Our target is an ArpU family transcriptional regulator from Ligilactobacillus saerimneri.

Here is its sequence: MGILGFRQVDQKATAKKVRKFFDDDFMLCVRKMNRRPQDLKSPQYDPQPKGNTIGNSSEEAIIEHIDLEEVYRAVAVAIRNCSRRSNLILVGRYLDGIPDSIMQERLGLEHTHYGESKNWALNEFADRVQAQLPSLDLHVYK

And here is the starting binder, a nanobody, numbered sequentially: QVQLVESGGGLVQVGGSLRLSCVVSGSTSNNYLIGWYRQAPGKRREMVADIDEIEKTFYAGSVKGRFTISRDNAKKTSYLQMNNVKPEDTGVYYCRLIDYLDYWGQGTQVTVSS

A model of the two together, with the target as the first chain:
Amino acid sequence: MGILGFRQVDQKATAKKVRKFFDDDFMLCVRKMNRRPQDLKSPQYDPQPKGNTIGNSSEEAIIEHIDLEEVYRAVAVAIRNCSRRSNLILVGRYLDGIPDSIMQERLGLEHTHYGESKNWALNEFADRVQAQLPSLDLHVYK
Amino acid sequence: QVQLVESGGGLVQVGGSLRLSCVVSGSTSNNYLIGWYRQAPGKRREMVADIDEIEKTFYAGSVKGRFTISRDNAKKTSYLQMNNVKPEDTGVYYCRLIDYLDYWGQGTQVTVSS
Repeated sequence: MGILGFRQVDQKATAKKVRKFFDDDFMLCVRKMNRRPQDLKSPQYDPQPKGNTIGNSSEEAIIEHIDLEEVYRAVAVAIRNCSRRSNLILVGRYLDGIPDSIMQERLGLEHTHYGESKNWALNEFADRVQAQLPSLDLHVYK
Repeated sequence: QVQLVESGGGLVQVGGSLRLSCVVSGSTSNNYLIGWYRQAPGKRREMVADIDEIEKTFYAGSVKGRFTISRDNAKKTSYLQMNNVKPEDTGVYYCRLIDYLDYWGQGTQVTVSS
């Protein structure tokens, strides 16, 4: 338990879970919204997700409802607010689909430095996306 | 237009110290990485150190413990403090602004003599 009372995080396992989120859940999210990951790169203003619905019915109240716009916006804000190194890695790797070897070359980082920076970026994203959408907790705790 | 100008290079004795400066002009925000790279004749340009906008740093193994990168955002300047220099530190040192677009300075020569 740290000085602020936060639970201890397994950083390696958290990074793995974040990679899986980008590869699986986020890709499904953008496909169901008829969007592409690249569309996140142009955020001018993100209004808060709307909590009300127009087509109110008792069936809609019963059905588990995933607010895809809320997830999409939380991801966009989390990436935007990351440190510059983390932002460049996440945008290139997961929004533009650039392989790690090419990202390493573009950033001019040696192999170990790139690996550490990517692991840091994935953990930073987990922190920031949870802050935007508390139900989206990608941490793995010890 | 973003421009980077290095200064502070020169001749330094083995074991000595030298401080390089990189001034960023052309007014971007401070939200970028600054890196120092070096190139010896006939060799590839290699990373020496970098620093992000919140002053988180990384060093190449060959300079760790001897070199220190820093930045002064008010002066839009990055510094590379080179201590305990070795002959293999000889080369042209380049400043790089790392963002979605790459900007490079023209370089400053460092020569380590015995």

Nothing here is measured; all structures and binding effects are computational predictions.

Our first trial makes two replacements in the binder, F58Q and I98Q. F58, in CDR2, rests against target H113, while I98, in CDR3, grazes target L88 and L107. All told, the variant is predicted to bind much more weakly. It cannot be placed reliably on the target, so we can only suspect that losing nonpolar surface hurts. The starting design remains the parent sequence, the best so far.

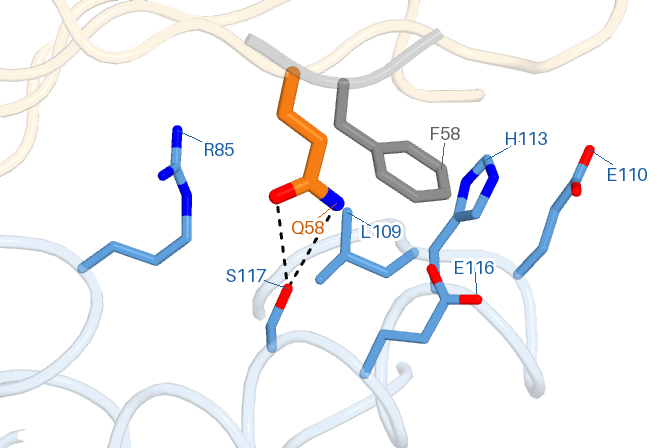
F58Q near target L109 and H113, with the old side chain gray, the new one orange and target residues blue. In every panel, a dashed line is a polar contact in that particular model; the discussion ignores those that don't recur across predictions.

The second trial pairs N31R with F58M. N31, in CDR1, hydrogen-bonds through its backbone to target R84, and F58 lies against target H113. Note that this pair is expected to strengthen the complex. R31 keeps that bond and adds hydrogen bonds to the backbone of target R80 and C82, despite sitting near R84's like charge. M58 touches target L109 as well as H113. Elsewhere, binder D52 gains a salt bridge to target R85, while binder D99 loses one to R84. Both flexible side chains may reach more of the surface, and both enter the parent sequence.

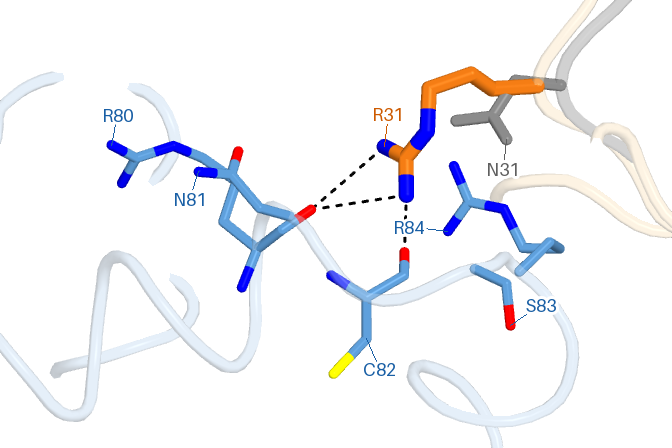
N31R beside target R80, C82 and R84.

Now take R31N with K56Q. R31 bonds to target R80, C82 and R84; K56, in CDR2, lies against target W120 and bonds through its backbone to target R85. According to the prediction, this variant binds far worse than the parent sequence. Both new residues only skim the target, and binder D52 loses its salt bridge, although binder D99 regains its own. The shorter side chains may lack the necessary reach.

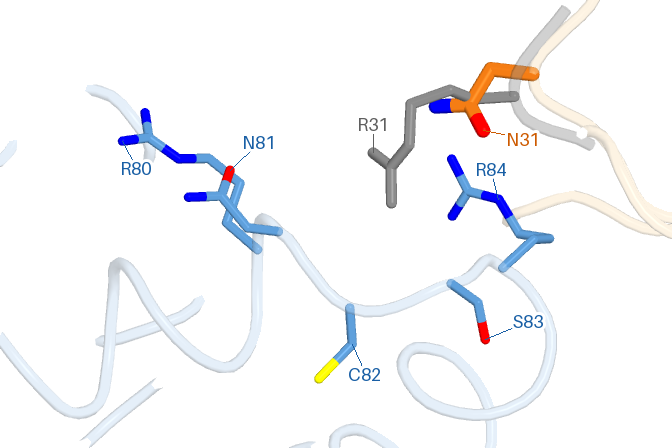
R31N beside target R80, C82 and R84.

Next come E53D and L101Y. E53, in CDR2, sits against target S83 and R84 and hydrogen-bonds to the R84 backbone; L101, in CDR3, has no lasting target contact. The variant is predicted to bind better. D53 keeps the same contacts, Y101 still makes no steady ones, and binder D52 now also nestles against target R85. Perhaps the shorter acid lets CDR2 settle closer, though Y101 could act indirectly. We carry both forward.

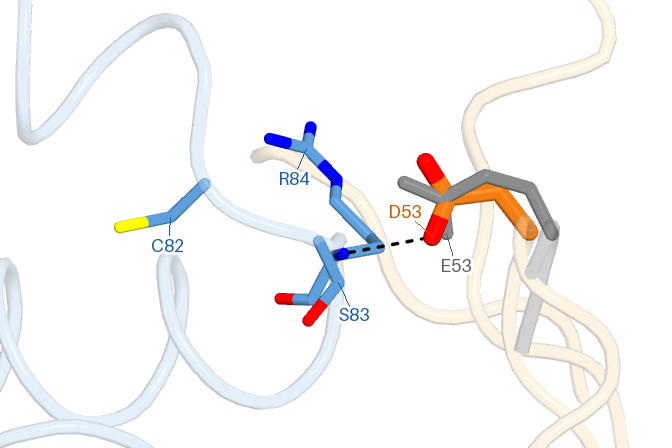
E53D beside target S83 and R84.

The fifth trial combines R31L and D99E. R31 holds the target backbone at R80 and C82, while D99, in CDR3, only brushes target R84 and L88. All told, the modelled variant binds more weakly. L31 retains just a glancing contact with R84, to which E99 gains a bond through its backbone. Leucine's side chain cannot donate hydrogen bonds, a loss that plausibly outweighs the gain. We keep neither.

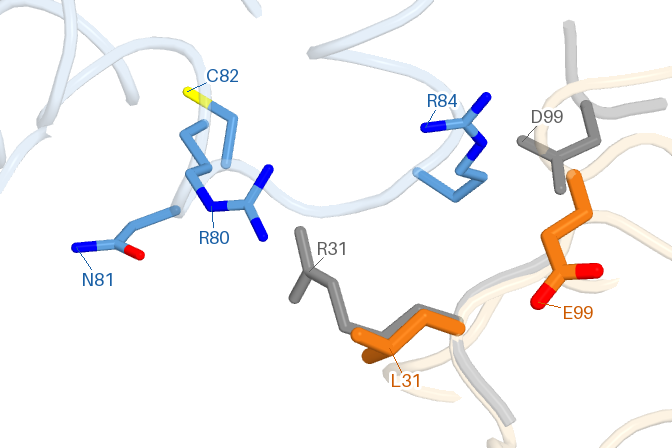
R31L and D99E with target R80, C82 and R84.

Consider I54L with K56I, both in CDR2. I54 touches target S83, and K56 engages target R85 and W120. Note that these replacements are expected to weaken the complex greatly. Yet both positions keep their contacts, and others appear nearby, so the contacts do not explain the result. The parent sequence stands.

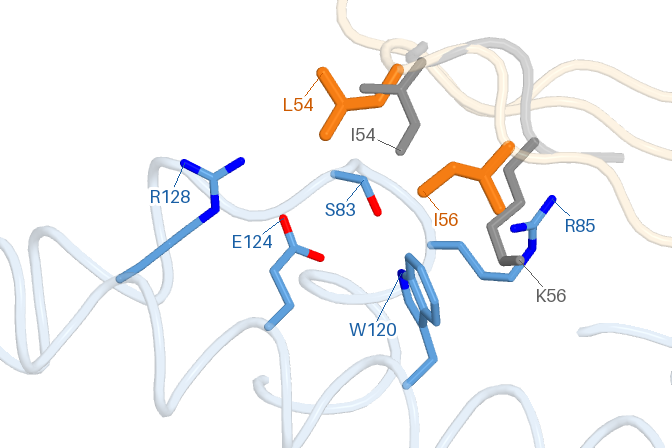
K56I and I54L with target S83, R85 and W120.

The seventh trial introduces D52P and D99P. D52, in CDR2, forms a salt bridge with target R85, and D99 lightly touches target R84 and L88. According to the prediction, the variant binds far worse than the parent sequence. No dependable bound arrangement emerges. Proline removes the charge and restricts the backbone, and either effect could disturb these loops.

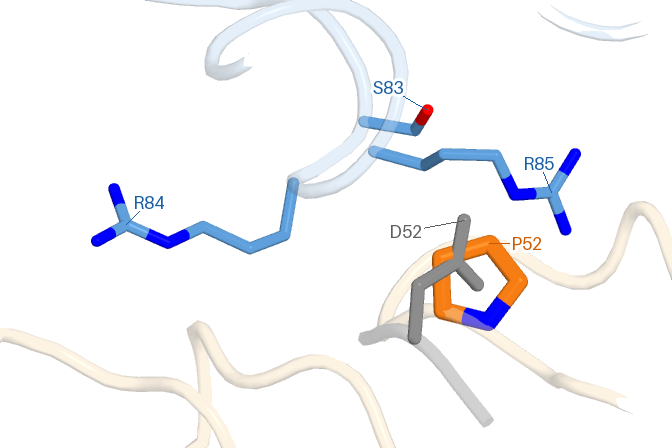
D52P near target S83, R84 and R85.

Now we have R31Y and D53Y. R31 hydrogen-bonds to the target backbone at R80 and C82, and D53 does so at R84. The variant is predicted to bind much worse. Its position on the target is uncertain, but two bulky rings may be unable to reproduce those close polar contacts. Neither is kept.

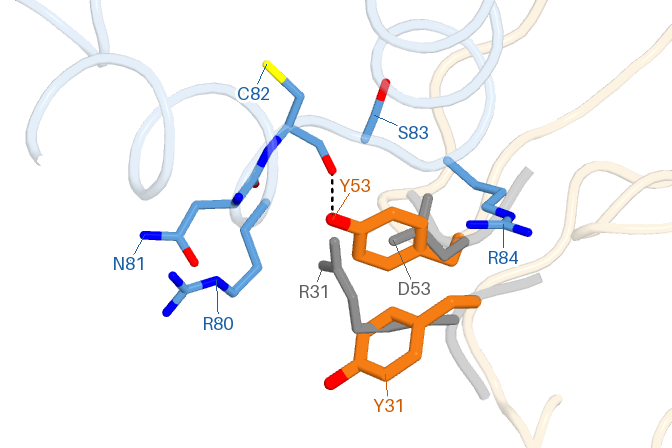
R31Y and D53Y along target R80 through R84.

The ninth trial changes CDR3 with I98L and Y100D. In the parent sequence, I98 leans on target L88, and Y100 has no persistent target contact. All told, this variant is computed to bind more strongly. L98 still meets L88, and D100 forms a salt bridge with target R84. Matching that arginine with an acid is a plausible reason, though we cannot separate the two replacements. Both join the parent sequence.

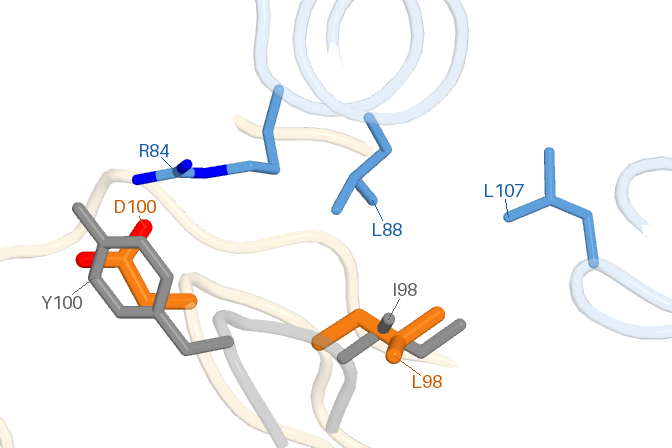
I98L and Y100D with target R84, L88 and L107.

Next we try L33Y and D99G. L33, in CDR1, rests on target L88, while D99 grazes target R84 and L88. Note that the pair is expected to weaken the complex substantially. Y33 meets target R84 and R85 instead, and G99 bonds to R84 through its backbone. Meanwhile binder R31 loses its bond to R84, and binder M58 leaves target L109. The larger ring or the more flexible glycine may shift the binder's seating, and we keep neither.

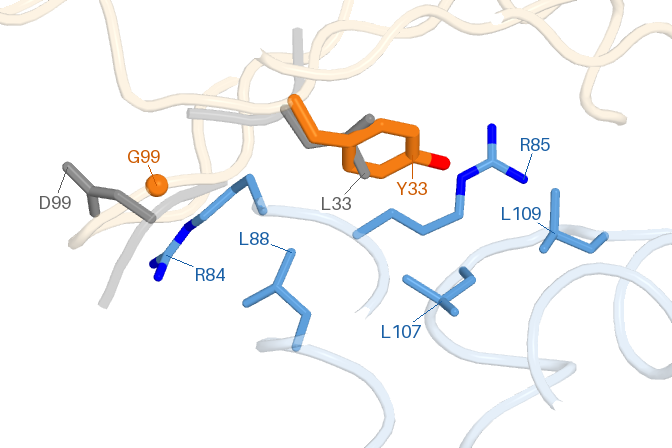
L33Y and D99G with target R84, R85 and L88.

The eleventh trial makes D53S and Y59W in CDR2. D53 touches target S83 and bonds to the backbone of target R84; Y59 just reaches target H113. According to the prediction, the variant binds far worse than the parent sequence. We have no trustworthy model of its contacts. Losing an acid beside an arginine may be costly, as may tryptophan's bulk.

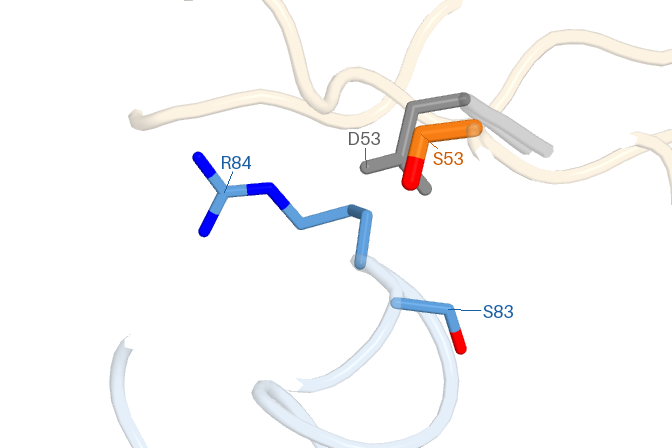
D53S beside target S83 and R84.

Then come Y59V and L98N. Y59 skims target H113, and L98 sits against target L88. This variant is predicted to bind about as well. V59 and N98 keep those same contacts, which suggests that neither the ring at 59 nor a strictly nonpolar side chain at 98 is essential. The parent sequence stays as it is.

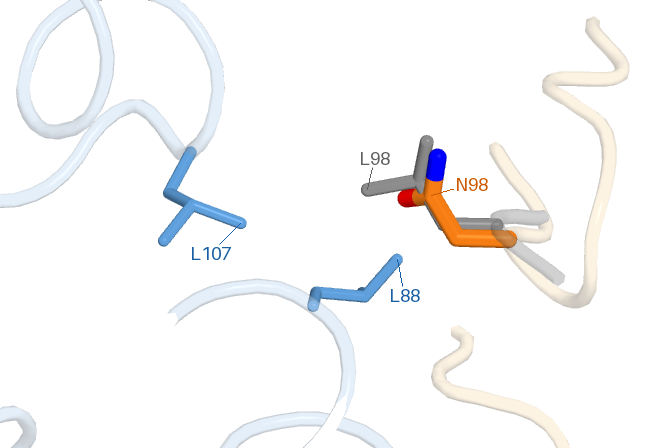
L98N near target L88 and L107.

The thirteenth trial pairs L33F with Y59F. L33 contacts target L88, and Y59 lies at the fringe of target H113. All told, predicted binding is much weaker. Both phenylalanines preserve those contacts, and binder D99 gains a salt bridge with target R84. However, binder R31 loses its bond to R84, and binder M47 leaves target G108. Both losses also accompany L33Y, so a ring at 33 may displace the binder. Neither replacement is kept.

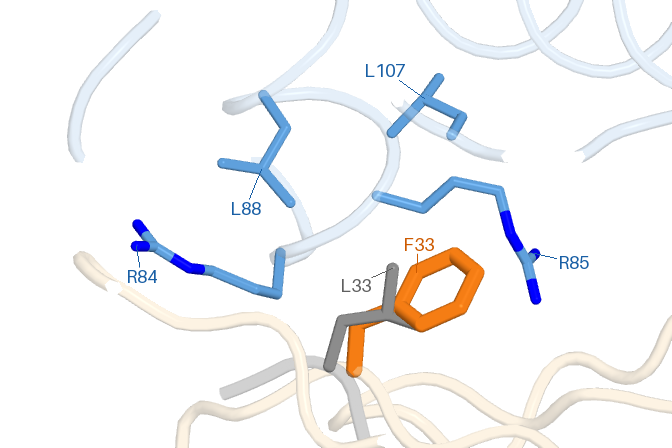
L33F among target R84, R85, L88 and L107.

Now consider L98R and D99N. L98 rests on target L88, and D99 brushes target R84 and L88. Note that this pair is expected to leave the complex about as stable as before. R98 still touches L88, probably through its hydrocarbon stem, and adds a hydrogen bond to the backbone of target R106; N99 remains peripheral. The new bond may only offset the cost of more positive charge near the target's arginines. The parent sequence is unchanged.

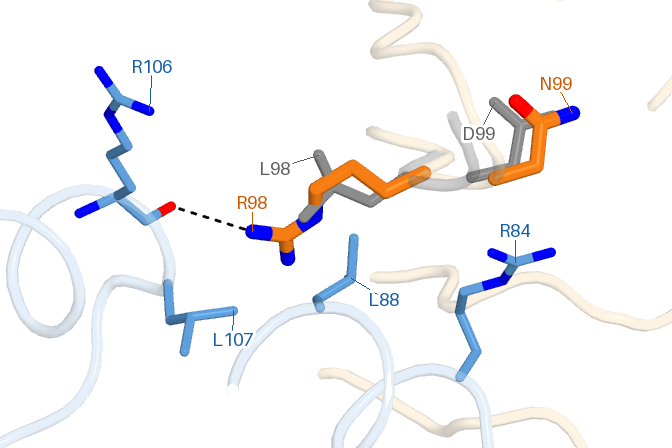
L98R and D99N with target R84, L88 and R106.

The fifteenth trial combines Y32G and D52Y. Y32, in CDR1, makes slight contact with target R84, and D52 pairs with target R85. The variant is predicted to bind far worse, and its placement is unresolved. Tyrosine cannot supply the salt bridge, and glycine may loosen CDR1; either could be responsible.

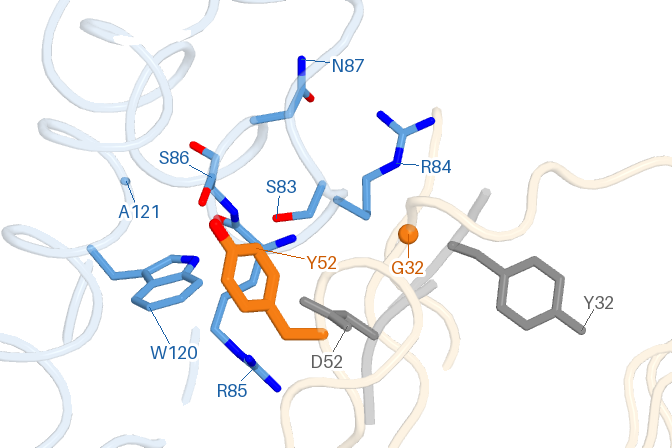
D52Y and Y32G near target R84, R85 and W120, with the variant laid onto the parent sequence's pose.

The best design overall therefore comes from the ninth trial. It carries N31R, E53D, F58M, I98L, Y100D and L101Y, has a confidently modelled interface, and is predicted to bind far better than the start.

Here is its sequence: QVQLVESGGGLVQVGGSLRLSCVVSGSTSNRYLIGWYRQAPGKRREMVADIDDIEKTMYAGSVKGRFTISRDNAKKTSYLQMNNVKPEDTGVYYCRLLDDYDYWGQGTQVTVSS

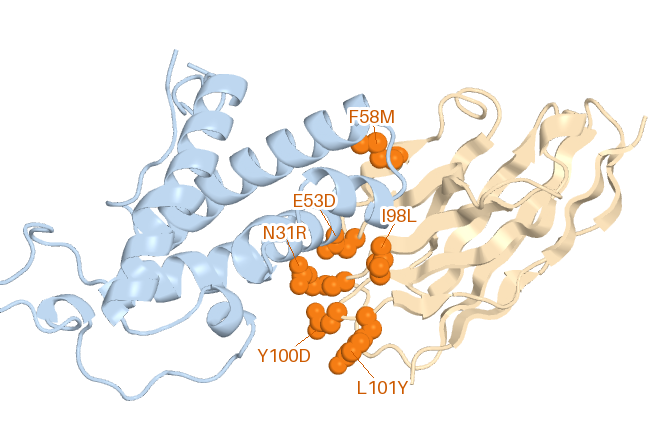
The whole final complex, with the target pale blue, the binder pale orange and side chains that differ from the start as orange spheres.

So what does this target want? Because replacements come in pairs, preferences at single positions are inferences. The predictions favor acids around two target arginines: binder D50 and D52 pair with R85, binder D100 pairs with R84, and binder D53 bonds to the R84 backbone. They also favor a long hydrogen-bond donor, arginine, at binder position 31, reaching the backbone of target R80 and C82.

Around that polar center, the favored design sets binder L33 and L98 against target L88, I54 against target S83, K56 against target W120, and a flexible, nonpolar M58 against target L109 and H113. Binder Y37, M47, G61 and R96 hold the target stretch from R106 to E110. Position 98 appears tolerant, accepting asparagine or arginine in the pairs tried. The predictions argue against rings at binder position 33, giving up R31 or K56, and removing the acids at 52 and 53.